A binder for this site on a nucleotidyltransferase faced a mixed chemical problem. Aromatic and aliphatic side chains lay among aspartates and a lysine, so the antibody Fv had to cover nonpolar surface while leaving nearby charges with either water or a partner.

The target sequence was: MEILLSALELIKNSSQELKSRFHLQSIGVFGSSARGEEDSDSDVDVLVEFEEGYVTFDNYADLMFHLEDLTGRKVDLATPDALHPRLKDRILEETVYA

The starting heavy and light variable domains were: VH: EVQLVQSGAEVKKPGASVKVSCKASGYTFTDYAMHWVRQAPGQGLEWIGGIVPGIGRTKYRQKFQGRVTMTADTSTSTVYMELSSLRSEDTAVYYCARFGFYFGPGSDSDERFVWGQGTLVTVSS VL: DVQVTQSPSSLSASVGDRVTITCRSSQSLQGFFGRNYLSWYLHKPGKAPQLLIYEASNRASGVPDRFSGSGSGTDFTLTISSLQPEDFATYYCMQDRRFPATFGQGTKVEIK

In silico complex, binder last:
């Protein structure tokens, strides 16, 4: 029998490694994963803040693929500065940080 | 000015391999994914695969899995596509193209979409 | 991978006709940045694909205003308001929200 951890739990379990490897100030989950409504086909909505000097396409892409490998799920990776104004307040309020 | 310049036309025998190059200029090479697309005579556009140049991550259409290899050389800003075990149905114009896979507010301009001039690969016995 | 499917696969039309092509995506192409990562291309034999519409509804530079795009999320439409002789070609939608980018199977617009 295989026990499937939530995306949030998988990310929390790796949070120190993720922060160190990808130079993150913070990492959190929002959307259905944050509300406990996810299923195996749901996207994982991830909010990250990179350390200064590490906001690069390579770091973003590498992190996104790593999170997809970690969770076995598709990942939408966002940063606070890139959020659409209509969505930003809601996303920041609902994010559960690792 | 953003440019993608491809290597010249190739004529190959069935069973051979071809390696097409695509040199990028006018932008930060590692800021975009690069894709390869072909069109055989009388056929539609067919996506072959893509590469994220800075990290080397690739993904290929399943029908090409095992026959295609994409690599990037960041020191020369060049992407390569190698297709092996060539067949006559591989005769096509092969394009490299830059689009998609970005984050943030991104460009709201059509300038992110760039195509190479195309490379004709002819496979004949 | 994200699949995009066009309808119809082909059509016959006359100069001056209004043409509508649809594209449906297997998942939403609207990102958290509020943008729809769907583009439309025109392709003629022997030429590189020509970008017509990007981000669902923005005309690319130099594209005539008879071309328009609409839709969001999973359902998108390209409209040619009055077909011209140079518009007989094959049209593709493409999604670029997720790596790898993927193309629809194409819609061939032929002269009636």
């Amino acid at each position: 029998m295989e026990i499937l951890l939530s995306a949030l739990e998988l990310i929390k379990n790796s949070s120190q490694e993720l922060k160190s490897r990808f130079h993150l100030q913070s990492i959190g989950v929002f959307g259905s994963s944050a509300r406990g409504e996810e299923d195996s086909d749901s996207d994982v909505d991830v909010l990250v803040e990179f350390e200064e000097g590490y906001v690069t396409f390579d770091n973003y892409a590498d992190l996104m693929f790593h999170l997809e490998d970690l969770t076995g799920r598709k990942v939408d990776l966002a940063t606070p500065d890139a959020l659409h104004p209509r969505l930003k307040d809601r996303i920041l309020e609902e994010t559960v940080y690792a | 000015e953003v440019q993608l310049v491809q290597s010249g036309a190739e004529v190959k025998k069935p069973g051979a391999s071809v390696k097409v190059s695509c040199k990028a200029s006018g932008y930060t090479f590692t800021d975009y994914a690069m894709h390869w697309v072909r069109q055989a005579p009388g056929q539609g556009l067919e996506w072959i695969g893509g590469i994220v140049p800075g990290i080397g991550r690739t993904k290929y259409r399943q029908k090409f899995q095992g026959r295609v290899t994409m690599t990037a050389d960041t020191s020369t800003s060049t992407v390569y596509m190698e297709l092996s075990s060539l067949r006559s149905e591989d005769t096509a114009v092969y394009y490299c193209a830059r689009f998609g896979f970005y984050f943030g507010p991104g460009s709201d301009s059509d300038e992110r979409f760039v195509w190479g001039q195309g490379t004709l690969v002819t496979v004949s016995s | 991978d994200v699949q995009v499917t066009q309808s119809p696969s082909s059509l016959s039309a006359s100069v001056g006709d209004r043409v509508t092509i649809t594209c449906r995506s297997s998942q939403s192409l609207q990102g958290f940045f509020g943008r729809n990562y769907l583009s439309w291309y025109l392709h003629k034999p022997g030429k590189a694909p020509q970008l017509l519409i990007y981000e669902a509804s923005n005309r690319a530079s130099g594209v005539p205003d008879r071309f328009s795009g609409s839709g969001s999320g999973t359902d998108f439409t390209l409209t040619i308001s009055s077909l011209q002789p140079e518009d007989f070609a094959t049209y593709y939608c493409m999604q670029d929200r997720r790596f790898p980018a993927t193309f629809g199977q194409g819609t061939k617009v032929e002269i009636k």

Every structure and every effect on binding described here was predicted by computation, and none was measured. Numbering runs sequentially along each chain, and binder residues are marked heavy or light. Each design was made from, and compared with, the best one so far, called the template.

At the start, heavy Val52, Ile55, Arg57, Phe101 and Phe103, together with light Phe99, lay against a largely helical stretch of the target from Val55 to Asp69. Light Phe32 and Phe33 reached a patch that included target Phe30, Ala82 and Leu83, while light Arg97 and Arg98 paired with target Asp76.

Following the mutation of light phenylalanine 33 to methionine, the complex was predicted to be more stable. Both side chains packed against target Ala82 and Leu83 from this CDR-L1 position. Next door, light Phe32 gained a backbone-to-backbone hydrogen bond with target His84, although heavy Phe103 lost its packing with target Phe57. Flexible methionine may have let the loop settle more easily than a rigid ring did. This design became the template.

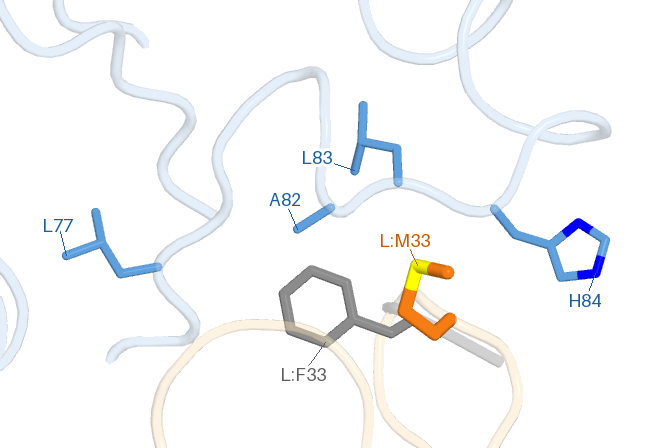
Light phenylalanine 33 (gray) to methionine (orange) is shown with target Leu77, Ala82, Leu83 and His84 (blue). The close-ups each come from a single predicted structure, whose polar contacts are dashed; only those that persist from model to model count as bonds in the text.

Changing light arginine 97 to methionine left the binder's modelled hold on the target far looser. In CDR-L3, the arginine had formed a salt bridge with target Asp76, which a neutral thioether could not supply. The variant could not be placed with confidence, so the missing charge was a likely cause rather than a demonstrated one.

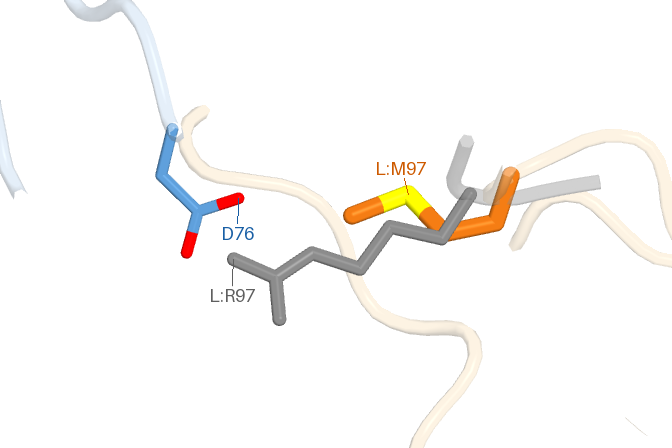
Light arginine 97 to methionine is shown with target Asp76.

For predicted binding, mutating light arginine 98 to tyrosine was harmful. In the template, this CDR-L3 arginine formed salt bridges with target Glu68 and Asp76, rested against Lys74 and hydrogen-bonded to the backbone of Val75. No reliable pose emerged for the variant. Tyrosine offered bulk and a hydroxyl, but presumably could not stand in for a cation among acids.

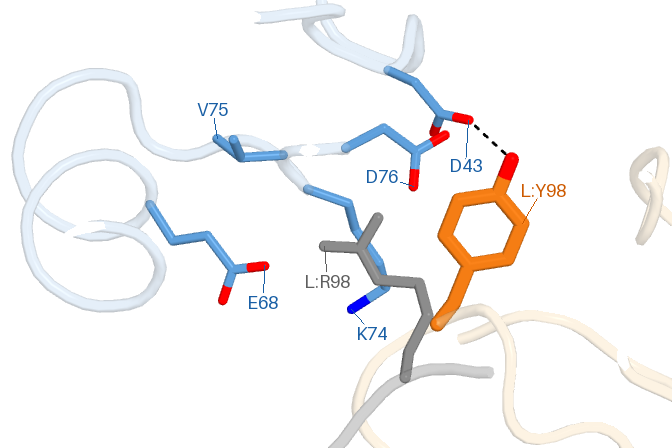
Light arginine 98 to tyrosine is shown with target Asp43, Glu68, Lys74, Val75 and Asp76.

After light arginine 98 was changed to serine, the computed complex was far less stable. Its geometry was also uncertain. Serine lacked both the charge that suited the target's acids and the length to lie along target Lys74, which may explain why it fared worse than tyrosine.

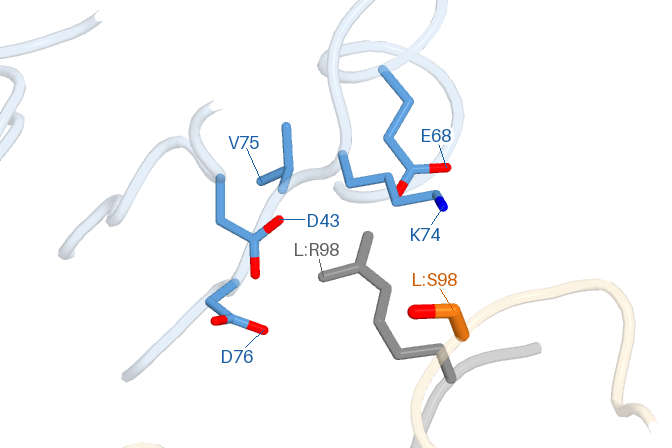
Light arginine 98 to serine is laid onto the template's pose, with target Asp43, Glu68, Lys74, Val75 and Asp76.

The mutation of heavy isoleucine 55 to valine loosened the predicted hold. From CDR-H2, isoleucine had packed against Ala61, Asp62 and Phe65 on the target helix. Valine, similarly branched but one carbon smaller, may have filled that space less well, though there was no dependable structure to confirm this.

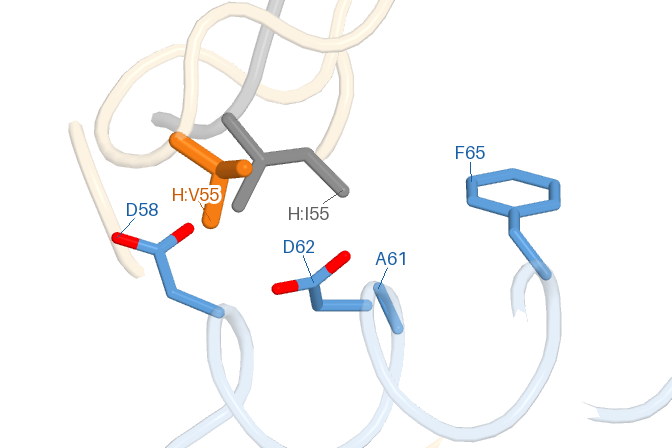
Heavy isoleucine 55 to valine is shown with target Asp58, Ala61, Asp62 and Phe65.

Expected binding suffered when light phenylalanine 99 was changed to methionine. The CDR-L3 ring had rested against target Phe65, and the methionine's placement remained unclear. Since both side chains were nonpolar, the result suggested that the shape of the contact between aromatic rings mattered.

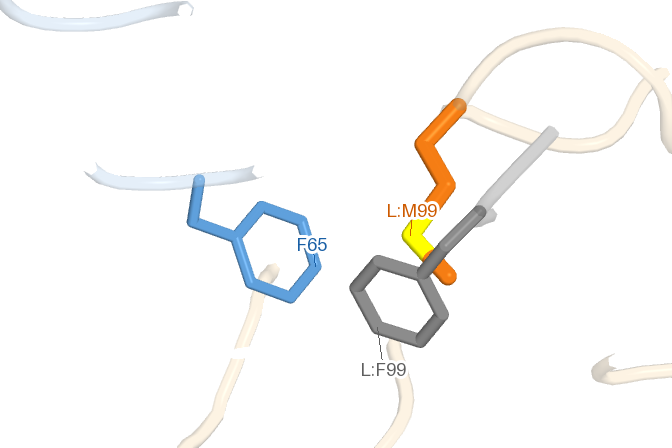
Light phenylalanine 99 to methionine is laid onto the template's pose, with target Phe65.

Following the mutation of light proline 100 to serine, the modelled complex was far more stable. Neither residue made steady contact with the target from this CDR-L3 position. The gains appeared elsewhere, as heavy Val52 came to pack against target Ala61, and heavy Phe103 against target Thr56 and Phe57. Removing proline's backbone constraint may have let the binding loops seat better, although the contacts did not establish how. This design became the template, carrying light Met33 and Ser100.

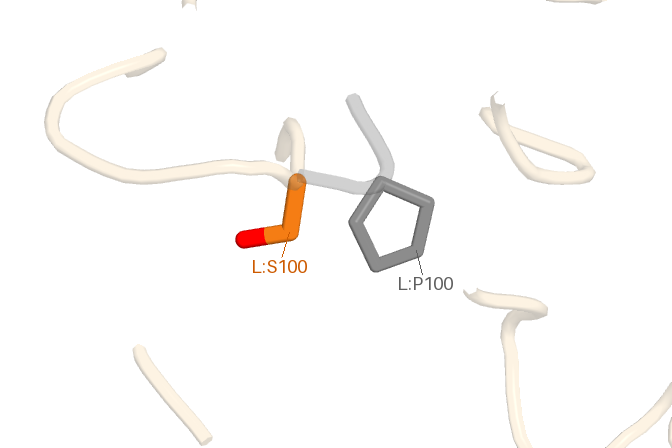
Light proline 100 to serine is shown, with no target residue near enough to draw.

Changing heavy aspartate 31 to valine left the predicted grip much looser. The CDR-H1 aspartate had only grazed target Phe57, and the variant gave no trustworthy pose. So faint a contact did not explain so large a loss.

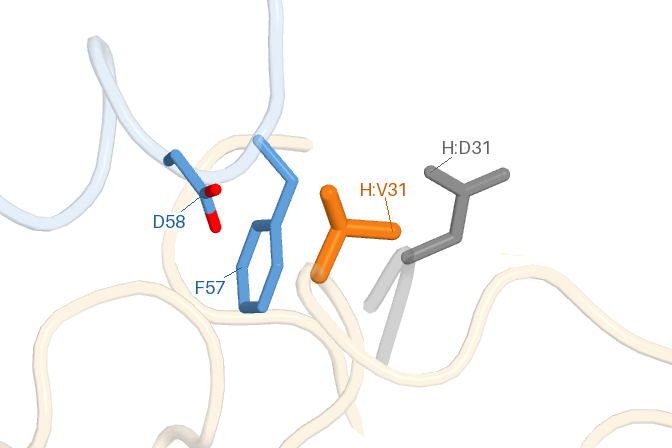
Heavy aspartate 31 to valine is laid onto the template's pose, with target Phe57 and Asp58.

For computed binding, mutating light phenylalanine 99 to isoleucine was very harmful. Isoleucine still packed against target Phe65, so merely keeping that contact was not enough. As with methionine, an aliphatic side chain seemed a poor substitute for a flat ring, and branching close to the backbone may have added strain.

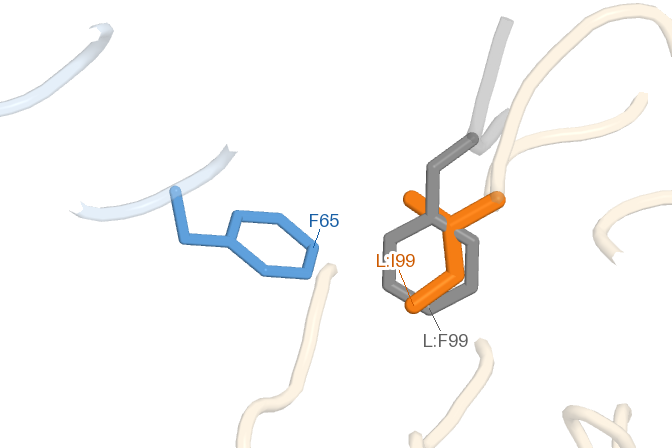
Light phenylalanine 99 to isoleucine is shown with target Phe65.

With heavy threonine 58 changed to aspartate, the complex was predicted to be far less stable. The CDR-H2 threonine had no lasting target contact, whereas aspartate brushed target Phe65 and the binder shifted position. Light Phe99 gained packing with target Phe57 and Ala61, but heavy Val52 lost target Ala61 and light Phe32 lost target Asp76. An added negative charge may have been unwelcome near this acidic surface.

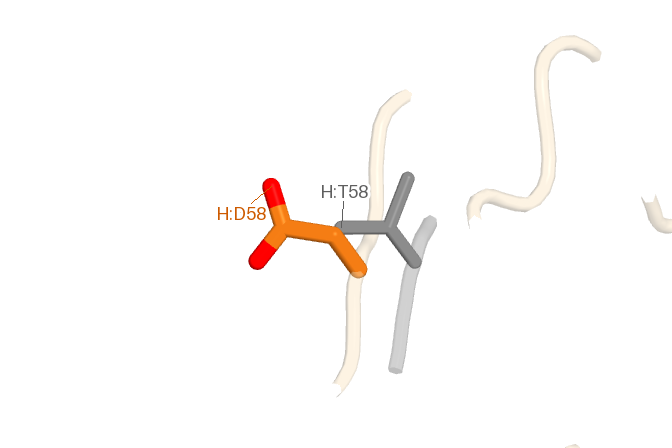
Heavy threonine 58 to aspartate is shown, with no target residue near enough to draw.

The mutation of light arginine 98 to asparagine weakened the modelled hold. In this template, arginine packed against target Asp43 and Lys74 and formed salt bridges with Asp43 and Asp76. Asparagine only skimmed target Met64, Glu68, Lys74 and Val75. Light Phe99 picked up target Phe57, Ala61 and Met64, while heavy Phe101 lost target Phe57 and Ala61. As with tyrosine and serine, neutral polarity apparently could not replace the charge.

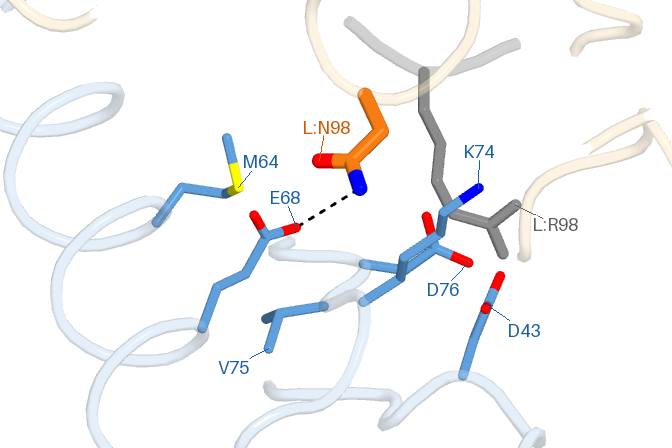
Light arginine 98 to asparagine is shown with target Asp43, Met64, Glu68, Lys74, Val75 and Asp76.

Predicted binding was badly harmed by changing heavy arginine 57 to tryptophan. This CDR-H2 arginine had lain against target Phe65 and formed a salt bridge with target Asp69. The variant's binding geometry was unresolved, so either the lost charge or the bulky indole could have been responsible.

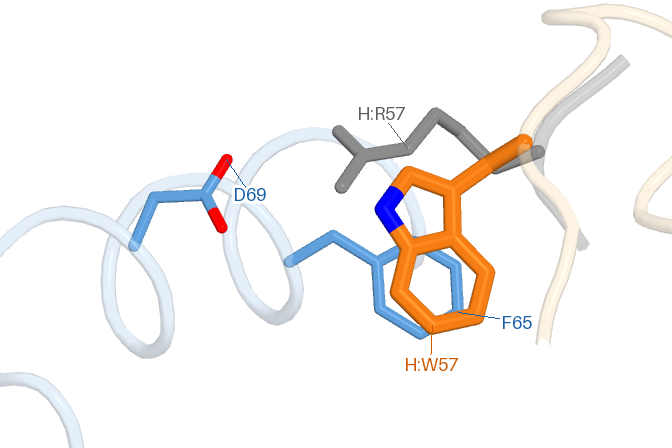
Heavy arginine 57 to tryptophan is shown with target Phe65 and Asp69.

Following the mutation of heavy threonine 30 to valine, the computed complex was less stable. Both residues made only glancing contact from CDR-H1 with target Phe57 and Asp58. Heavy Phe101 lost packing with target Ala61 and Met64, while light Phe99 gained those residues and target Phe57. Because valine kept threonine's shape with a methyl in place of the hydroxyl, the polar group may have been useful here.

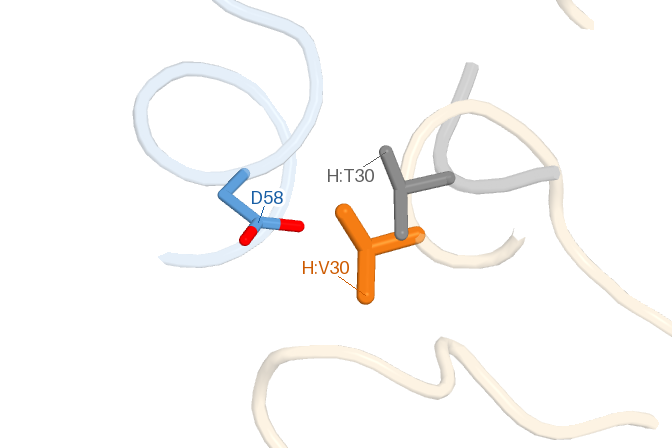
Heavy threonine 30 to valine is shown with target Asp58.

Changing light methionine 33 to serine left the expected hold far looser. Methionine had packed against target Ala82 in this template, and the serine variant could not be positioned reliably. A small polar residue probably could not cover the nonpolar surface that both methionine and phenylalanine had reached.

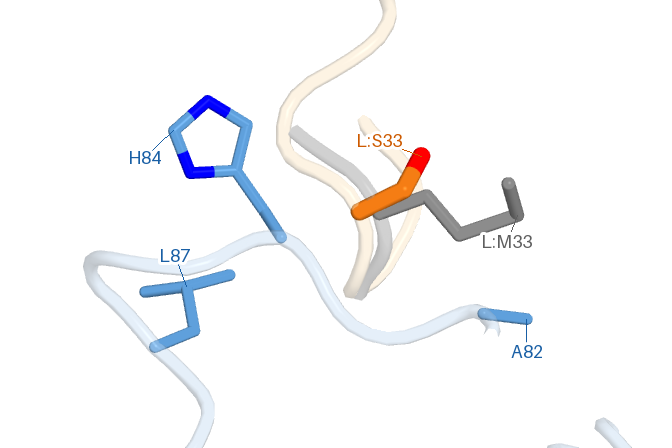
Light methionine 33 to serine is laid onto the template's pose, with target Ala82, His84 and Leu87.

For predicted binding, mutating light glycine 31 to asparagine was beneficial. Neither residue touched the target consistently, but their CDR-L1 neighbors changed partners. Light Gln27 gained a hydrogen bond to target Lys74, and light Met33 traded target Ala82 for Leu83 and Leu87. Farther away, heavy Val52 lost target Ala61. Replacing flexible glycine may have favored a loop shape that brought the methionine against the leucines. This design became the template, adding light Asn31 to light Met33 and Ser100.

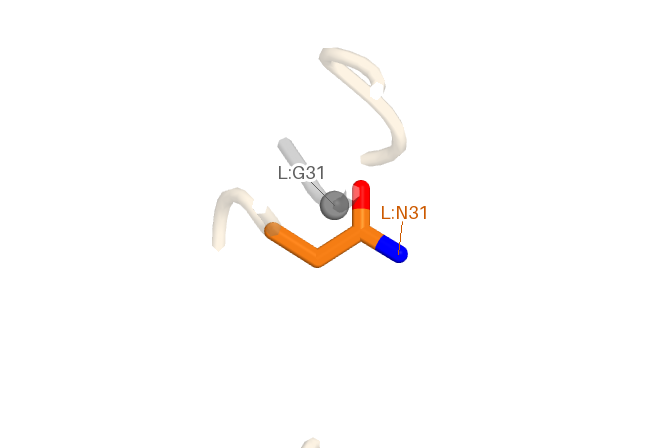
Light glycine 31 to asparagine is shown, with no target residue near enough to draw.

After heavy threonine 30 was changed to isoleucine, the modelled complex was less stable. Contact with target Phe57 and Asp58 stayed marginal, and light Arg98 lost its hydrogen bond to the backbone of target Val75. The local contacts did not explain that remote change, but the outcome matched valine's in suggesting a preference for threonine's hydroxyl.

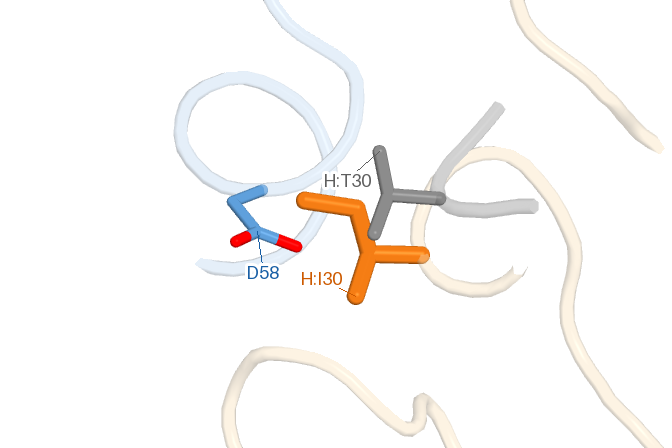
Heavy threonine 30 to isoleucine is shown with target Asp58.

The mutation of light phenylalanine 32 to histidine left the predicted hold far looser. This CDR-L1 phenylalanine had nestled among target Phe30, Asp76, Ala78, Leu83 and Ile91, whereas histidine scarcely reached target Phe30 and Leu87. Light Met33 also lost target Leu87, and light Arg98 lost its hydrogen bond to the backbone of target Val75. The smaller, more polar ring seemed ill suited to this mostly hydrophobic pocket.

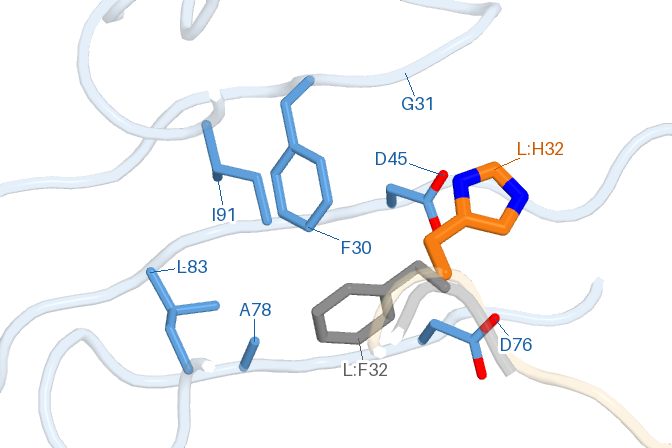
Light phenylalanine 32 to histidine is shown with target Phe30, Gly31, Asp45, Asp76, Ala78, Leu83 and Ile91.

The best design overall combined three light-chain mutations: glycine 31 to asparagine, phenylalanine 33 to methionine and proline 100 to serine. It was predicted to bind far better than the start, and its interface was modelled with confidence.

Its sequence was: VH: EVQLVQSGAEVKKPGASVKVSCKASGYTFTDYAMHWVRQAPGQGLEWIGGIVPGIGRTKYRQKFQGRVTMTADTSTSTVYMELSSLRSEDTAVYYCARFGFYFGPGSDSDERFVWGQGTLVTVSS VL: DVQVTQSPSSLSASVGDRVTITCRSSQSLQNFMGRNYLSWYLHKPGKAPQLLIYEASNRASGVPDRFSGSGSGTDFTLTISSLQPEDFATYYCMQDRRFSATFGQGTKVEIK

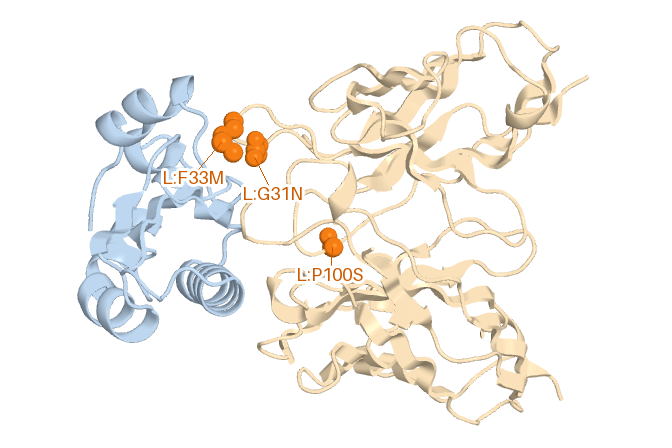
The whole final complex is shown with the target pale blue, the binder pale orange and the side chains that differ from the start as orange spheres.

Taken together, the predictions favored broad nonpolar cover of the target helix around Phe57, Ala61 and Phe65. Heavy Val52, Ile55, Phe101 and Phe103 and light Phe99 supplied it, with isoleucine preferred to valine at heavy 55 and the ring preferred to aliphatic chains at light 99. Heavy Arg57 also lay against target Phe65, though its salt bridge was absent from the final model. The patch around target Phe30, Leu83 and Leu87 favored a nonpolar ring at light 32 and a long, flexible hydrophobic side chain at light 33. Target Asp43 and Asp76 favored arginines at light 97 and 98, while light Gln27 offered target Lys74 a hydrogen bond.

Away from direct contact, the predictions preferred asparagine at light 31 and serine at light 100, possibly through loop shape. They argued against neutralizing the interface arginines, placing polar residues at light 32 or 33, adding an acid at heavy 58, or making heavy 30 and 31 hydrophobic.